# A helical minibinder on the surface of archaeal transcription factor E

The surface that this binder covered on archaeal transcription factor E was formed mainly by a helix and the strands beside it. Tyrosines and tryptophans gave it an aromatic character, and charged side chains lay around them.

Target sequence: MNKKISRSRGKKVVKKRAEVKKNPHPKPSDDPVLMDILIRIAGERGYEIAKELMGNEITDEEIANRMGIRVNLVRKVLYSLYENRVVSYHRVRDEHSGWYVYYWRIEPERAREYFDNNKRQLIQKLEDRLDTERSTNFFSCGNGDPKLPFELAAENDFKCPRCGDKLEPYDNSSVITALERQIELLRHHLMES

The binder was a 63-residue protein with two helices joined by an acidic loop.

Starting sequence: NKEELKKKFKEELKELKKQIKEFMKFLDDIDDDDDDEDYRATYDALMDALEEKIEVKEELAKI

This is the structural model for those sequences.
């Protein structure tokens, strides 16, 4: 990265201004959705290990040293992230020891694609649920048992198959509103990415 | 022959998963001694198997 405000000094041009400050990808440590995904893939320890990867390439041994944990624990997390294409490595033979040294790095573009795909899949699941909620007349006993569509409620003579209490029409308008809001929030977050 | 190729990749994937599990158990059972020849050889073999597993999964997905 060229850090200087580069300019043709004879022309008094500020190069940094001519190069619009486009940061196409926020750092993974600044993205709460990325942090949530890393936790799902590799747990809370995976999030901590990924924080060590945010700078430059780093060895698994150095990560373990910084965190004060066994290198095998670091390696297990890195294997999970590697299988999900969120990290990659290269290895170099150390001439003194004769062993390979593994240098790990986060894959920013693959990591973003993974997270965007997860957001799209979640949106699709919520939209499917929303379509069901909008198109179905539900009945419930009010005891926390699952609500039933009209056809199934009618087959049971409007009695809850779990508790036996009477099934009454269920007003799902608040569920619909909540689903609509969640979908909108996810769509806005996906577009900002 | 798509069915035979698919079956071959699935069998290969099953064997790789078994090898990876055995390598991970071995590495868990001994100390993190980077000077141990058996440890280092097993670690390198594990990484090779993980890379091969990813490649086989990608080939299987193309079928």
């Amino acid at each position: 990265m060229n850090k200087k405000i580069s300019r043709s000094r004879g022309k008094k041009v500020v190069k940094k201004r001519a190069e619009v400050k486009k940061n196409p990808h926020p750092k993974p440590s600044d993205d709460p959705v990325l942090m949530d995904i890393l936790i799902r893939i590799a747990g809370e320890r995976g999030y901590e290990i990924a924080k060590e990867l945010m700078g430059n390439e780093i060895t698994d041994e150095e990560i373990a040293n910084r965190m004060g944990i066994r290198v095998n624990l670091v390696r297990k997390v890195l294997y999970s992230l590697y299988e999900n294409r969120v990290v990659s490595y290269h290895r170099v033979r150390d001439e003194h020891s004769g062993w390979y040294v593994y240098y790990w790095r986060i894959e920013p573009e693959r990591a973003r694609e993974y997270f965007d795909n997860n957001k799209r899949q979640l949106i699709q699941k919520l939209e499917d649920r929303l379509d069901t909620e909008r198109s179905t007349n539900f009945f419930s006993c009010g005891n926390g048992d699952p609500k039933l569509p009209f056809e199934l409620a009618a087959e049971n003579d409007f009695k809850c198959p779990r508790c036996g209490d009477k099934l009454e029409p269920y007003d799902n308008s608040s569920v619909i509103t909540a689903l609509e809001r969640q979908i909108e929030l996810l769509r806005h977050h996906l577009m900002e990415s | 022959n798509k069915e035979e190729l698919k079956k071959k990749f699935k069998e290969e994937l099953k064997e790789l998963k078994k090898q990876i599990k055995e390598f991970m158990k071995f590495l868990d059972d001994i100390d993190d001694d980077d000077d141990d020849e058996d440890y280092r050889a097993t670690y390198d073999a594990l990484m090779d198997a993980l890379e091969e597993k990813i490649e086989v999964k990608e080939e299987l997905a193309k079928i």

Its second helix supplied most of the starting interface, running from target Trp99 past Tyr102, Tyr79 and Tyr82 to Arg85. Its first helix reached target Lys76 and Tyr79, and its loop lay against target Arg70, Val71 and Asn72. All structures and outcomes here were computed by structure prediction, not measured, and real binding may differ.

## The two helices and the charged rim

The first design carried K57E, at a lysine late in the binder's second helix that had no lasting contact with the target. The mutation was predicted to improve binding, and this design became the running best. Glu57 formed a salt bridge with target Arg85. Nearby, binder Ile54 settled against the same arginine, binder Glu58 paired with target Arg110, and binder Met47 reached target Tyr82. Reversing the charge probably made this end of the helix a better match for the basic patch opposite.

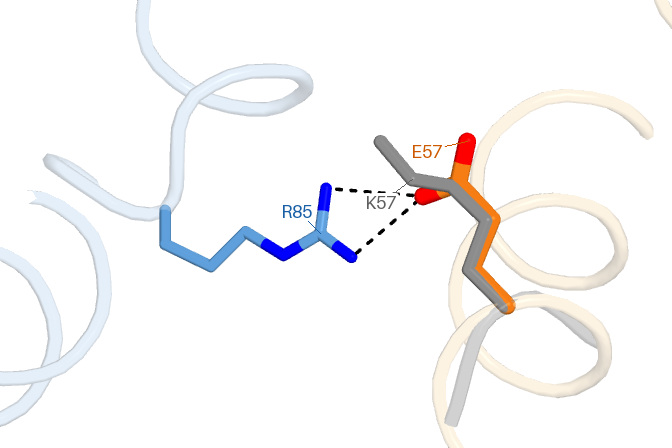
K57E beside target Arg85, with the old binder laid onto the new pose, the old side chain in gray, the new one in orange and the target in blue. Each close-up shows one of several predicted models, with close polar atoms joined by dashes; the text follows the consensus of the predictions, so the two can differ.

With Glu57 in place, I20K changed an isoleucine of the binder's first helix that made no regular contact with the target. It was predicted to impair binding severely and was discarded. The binder could no longer be placed reliably, so no new contacts could be read. One plausible explanation is that Ile20 helped hold the binder's helices together, and that a charge there disturbed the fold.

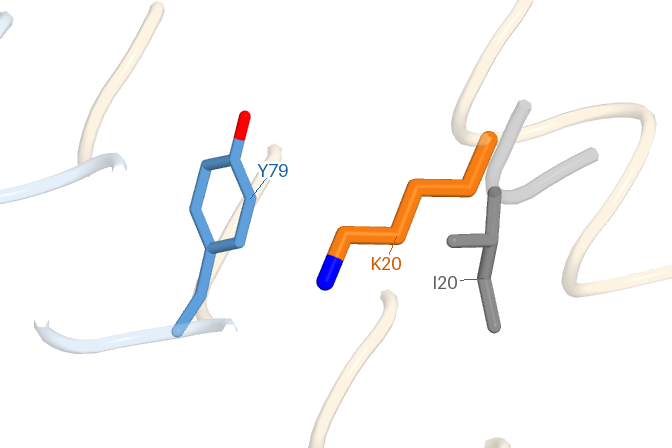
I20K laid onto the earlier design's pose, with target Tyr79.

D28E lengthened a first-helix aspartate that formed a salt bridge with target Lys76. Predicted binding stayed about level with the running best, and the mutation was not kept. Glu28 made the same bridge, while binder Tyr43 gained contact with target Tyr79. The flexible lysine could apparently accommodate either acid.

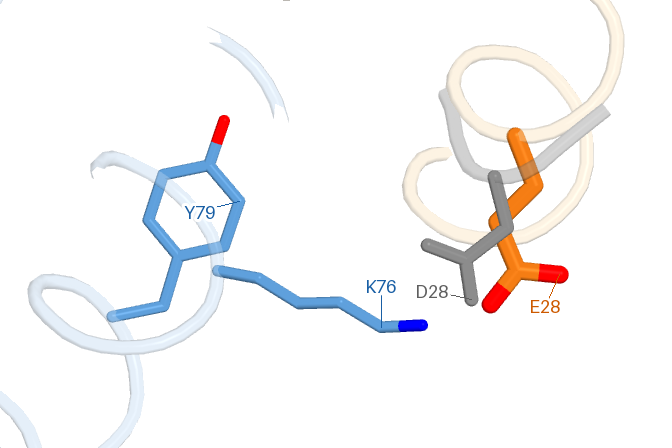
D28E with target Lys76 and Tyr79.

The same exchange on the second helix, D48E, involved the aspartate paired with target Arg91. This too was predicted to leave binding essentially unchanged, so Asp48 stayed. Glu48 still paired with the arginine, and binder Asp34 no longer sat close to the like charge of target Glu61. The length of the acid at position 48 seemed to matter little.

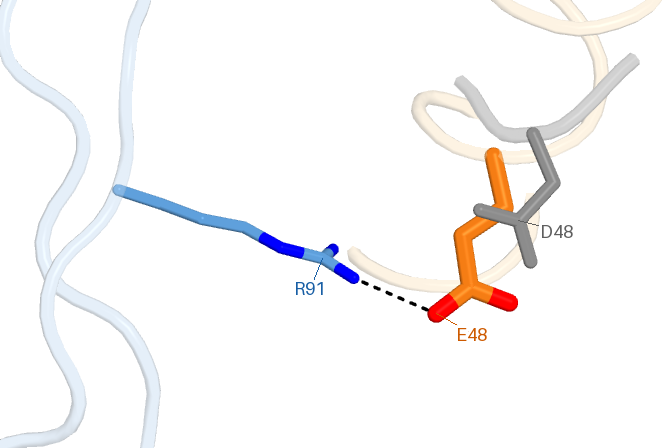
D48E with target Arg91.

E57P put proline in place of the binder glutamate that bridged to target Arg85. The substitution was predicted to impair binding, and Glu57 was retained. Pro57 had no stable partner, binder Met47 lost target Tyr82, and binder Glu58 lost its bridge to target Arg110. The missing charge was a likely cause, although proline, which cannot donate a backbone hydrogen bond, may also have distorted the helix.

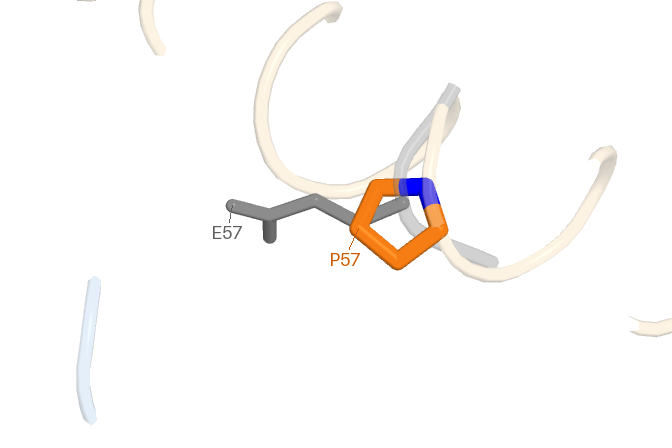
E57P with the old binder laid onto the new pose and no target residue near enough to be drawn.

## The loop and the aromatic face

D32G removed the side chain of a well-connected residue in the binder's loop. Asp32 had formed a salt bridge with target Arg70 and rested against target Val71 and Asn72, hydrogen bonding to their backbone. No appreciable change in binding was predicted, and the running best stood. Gly32 held none of these contacts, which suggested that they brought little net benefit, perhaps because exposed polar groups interact about as well with water.

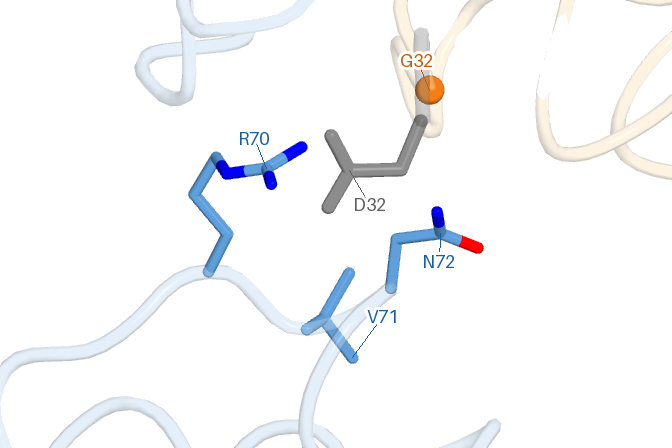
D32G with target Arg70, Val71 and Asn72.

In the middle of the second helix, L50M replaced a leucine that lay against target Tyr79, Tyr82 and Glu83. The design was predicted to bind about as well as the running best and was set aside. Met50 covered both tyrosines but no longer met Glu83, and binder Tyr43 came against target Tyr79. Either hydrophobic side chain appeared adequate for covering the rings.

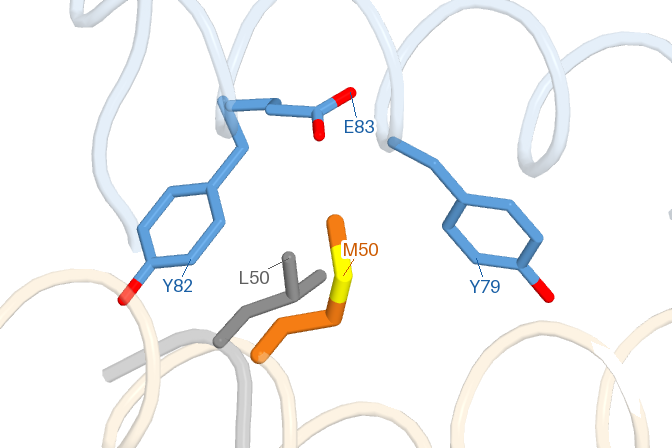
L50M with target Tyr79, Tyr82 and Glu83.

R40Q neutralized an arginine near the start of the second helix that leaned on target Trp99. Modelled binding hardly moved, and Arg40 remained. Gln40 also lay against the tryptophan, and a salt bridge appeared between binder Asp35 and target Arg7. Contact with the indole ring evidently did not require a positive charge.

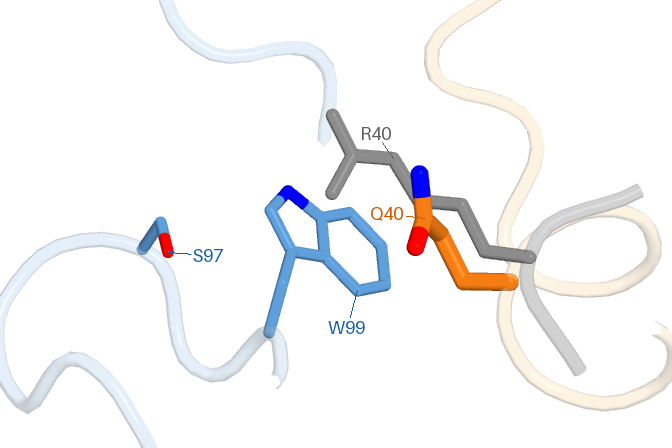
R40Q with target Ser97 and Trp99.

Back in the loop, D32E extended the aspartate that engaged target Arg70 and the backbone of Val71 and Asn72. Its predicted effect on binding was negligible, and it was not adopted. Glu32 preserved the salt bridge and touched Arg70 and Asn72, but gave up the backbone hydrogen bonds. As with glycine, those bonds seemed dispensable.

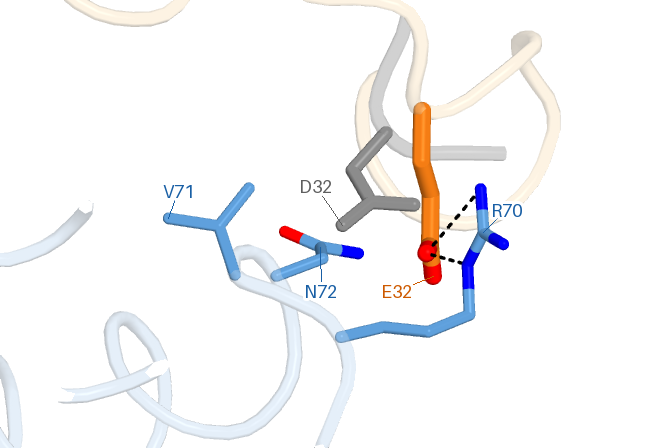
D32E with target Arg70, Val71 and Asn72.

A41S added a hydroxyl to a second-helix alanine that only grazed target Trp99. It was predicted neither to improve nor to impair binding, and the alanine stayed. Ser41 found no consistent partner on the target, probably because it lay at the margin of the interface.

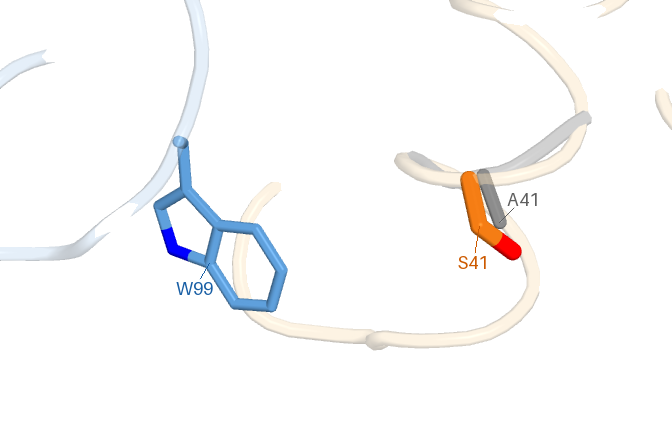
A41S with target Trp99.

A41R placed a long, charged side chain at the same site, where alanine had brushed target Trp99. Again the prediction was for similar binding, leaving the running best as it was. Even with its greater reach, Arg41 made no lasting target contact. Taken with the serine design, this suggested a position facing mostly solvent.

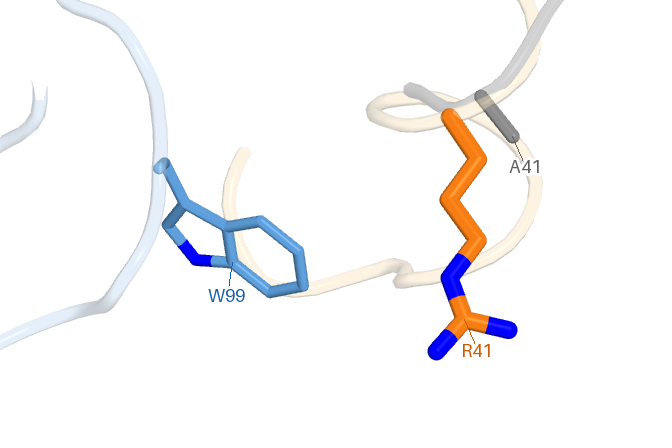
A41R with target Trp99.

D32S substituted a small, neutral side chain for the loop aspartate that contacted target Arg70, Val71 and Asn72. Binding was expected to be much the same, and the mutation was not carried forward. Ser32 lost hold of those residues. Elsewhere, binder Tyr39 lost its hydrogen bond to target Asn72, while binder Arg40 gained one to the backbone of target Tyr100. With glycine, glutamate and serine all tolerated, position 32 appeared less important than its contacts implied.

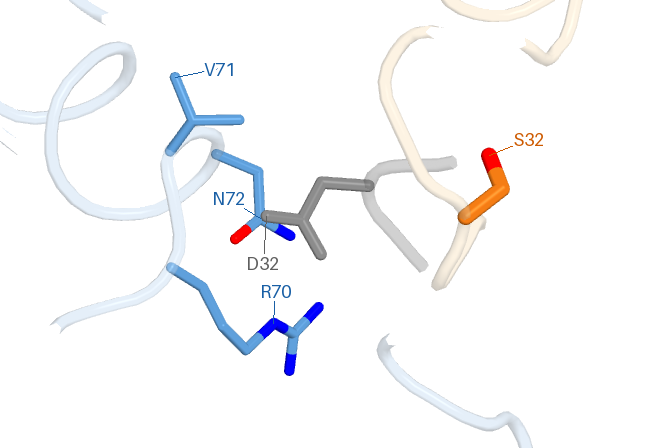
D32S with target Arg70, Val71 and Asn72.

On the first helix, M24L exchanged a methionine resting on target Tyr79 for a branched residue. This made little difference to predicted binding, so Met24 was kept. Leu24 rested on the same ring and presumably provided equivalent nonpolar cover.

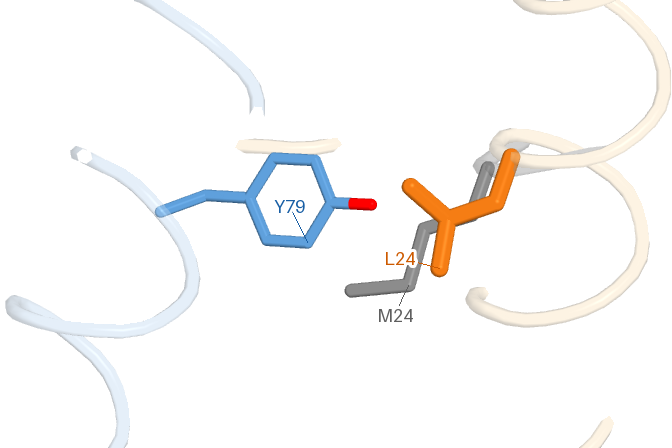
M24L with target Tyr79.

E51T shortened and neutralized a second-helix glutamate that hydrogen bonded to target Tyr89. The change was predicted to improve binding, and the design, now carrying both K57E and E51T, became the running best. Thr51 kept a hydrogen bond to Tyr89 and added one to target Tyr82. A compact hydroxyl group, able both to donate and to accept, probably suited these tyrosines, and it may have cost less to withdraw from water than a carboxylate.

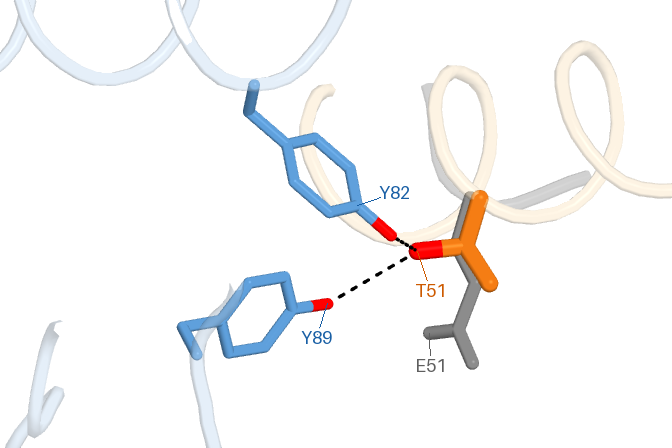
E51T with target Tyr82 and Tyr89.

## The arginine patch and its surroundings

On this new background, E58M replaced the binder glutamate that formed salt bridges with target Arg85 and Arg110. It was predicted to impair binding and was dropped. Met58 only skimmed Arg85. Far away in the loop, binder Asp32 and Asp34 also lost their respective bridges to target Arg70 and Arg75. The simplest inference was that a neutral side chain could not stand in for an acid facing the arginines.

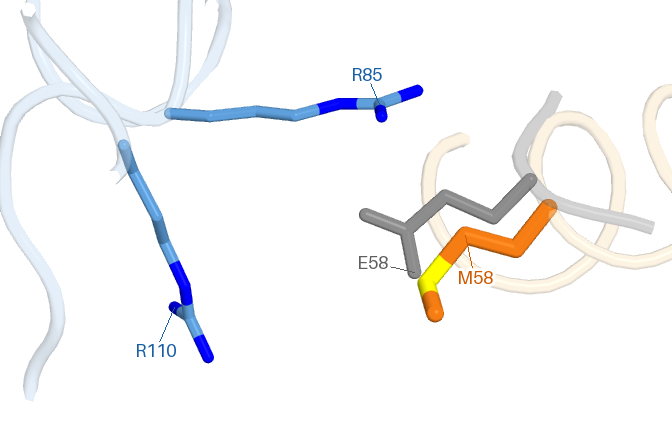
E58M with target Arg85 and Arg110.

One helical turn earlier, I54E introduced an acid where the binder's isoleucine had nestled against target Tyr82 and Arg85. Impaired binding was predicted, and Ile54 stayed. Glu54 nevertheless hydrogen bonded to Tyr82, remained against Arg85, and formed salt bridges with target Arg85 and Arg110. Binder Met47 gained a backbone hydrogen bond to target Tyr89 but lost its packing against Tyr82, and binder Glu58 lost its bridge to Arg85. The new acid may have competed with its neighbor for the arginine while removing nonpolar cover from the tyrosine, a cost that the added polar contacts did not repay.

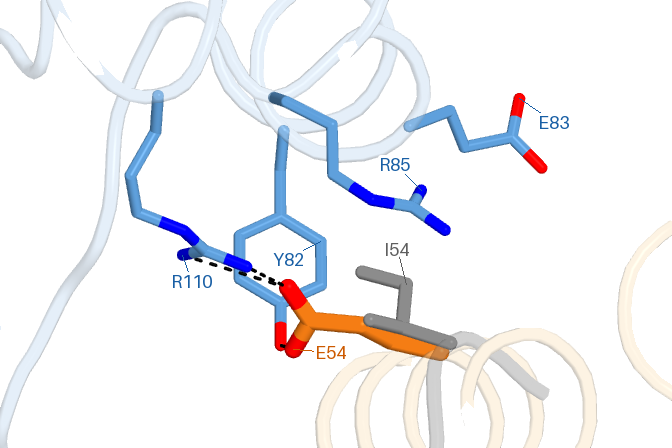
I54E with target Tyr82, Glu83, Arg85 and Arg110.

E57L swapped the binder glutamate paired with target Arg85 for a hydrophobic residue. This mutation was predicted to impair binding, and the running best was unchanged. Leu57 made only glancing contact with the arginine, and binder Asp32 lost its bridge to target Arg70. Leucine is well suited to helices, so backbone distortion was an unlikely cause. Lysine, proline and leucine had all fared worse than glutamate here, pointing to the negative charge as the useful feature.

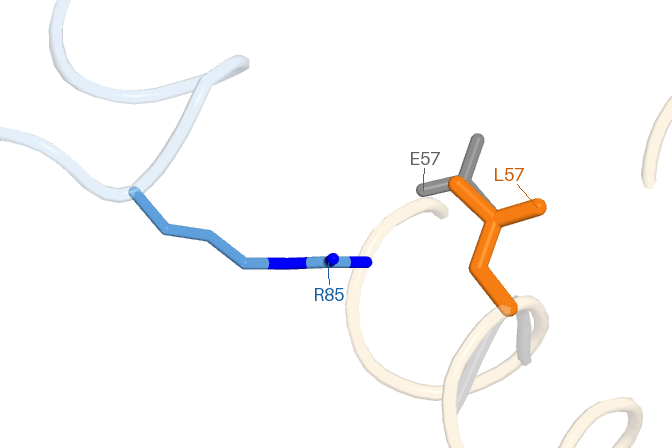
E57L with target Arg85, the old binder laid onto the new pose.

Near the binder's C terminus, A61L enlarged an alanine that had no persistent contact with the target. Predicted binding was about the same, and the mutation was not retained. Leu61 lightly touched target Asn117 and Gln121, while binder Tyr39 gained contact with target Arg75. Such slight contact with polar side chains probably offered a leucine little to bury itself against.

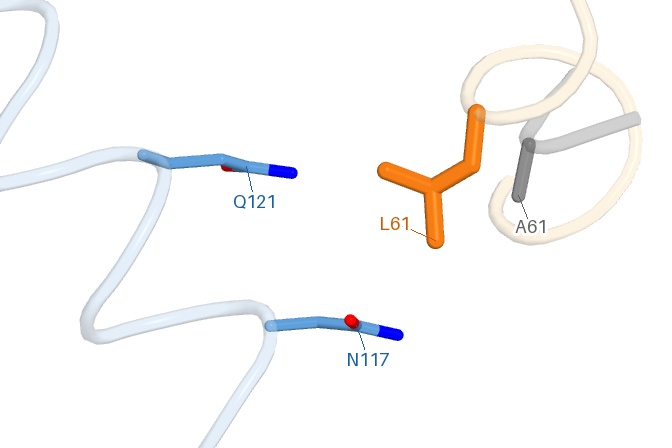
A61L with target Asn117 and Gln121.

## The interface as a whole

The best design overall combined K57E and E51T. Together they were predicted to improve binding greatly over the start, and the interface was modelled with confidence.

Final sequence: NKEELKKKFKEELKELKKQIKEFMKFLDDIDDDDDDEDYRATYDALMDALTEKIEVEEELAKI

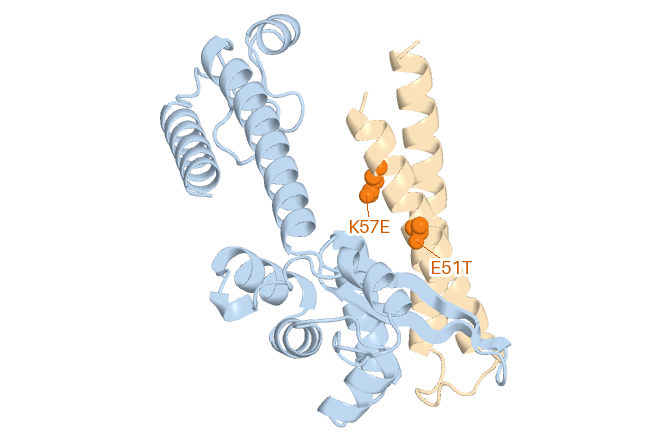
The whole final complex, with the target in pale blue, the binder in pale orange and the side chains that differ from the start as orange spheres.

The predictions favored a helix that laid nonpolar side chains across the target's aromatic face. Binder Met47 sat at the center, against target Tyr79, Tyr82, Tyr89, Tyr102 and Trp104, flanked by binder Tyr43 and Leu46. These three binder residues were never mutated, so their importance was inferred from contacts alone. Leucine and methionine served about equally at binder positions 24 and 50. At position 51, a small, neutral hydrogen-bonding residue was preferred for target Tyr82 and Tyr89.

Toward target Arg85 and Arg110, the favored arrangement was acids at binder positions 57 and 58 beside a hydrophobic residue at 54. Either acid sufficed at binder positions 28 and 48, opposite target Lys76 and Arg91, and binder positions 32, 40, 41 and 61 tolerated the substitutions tried. The predictions argued against removing the charge at 57 or 58, placing proline at 57, crowding another acid into 54, or putting a charge at 20, where isoleucine probably supported the binder's own fold.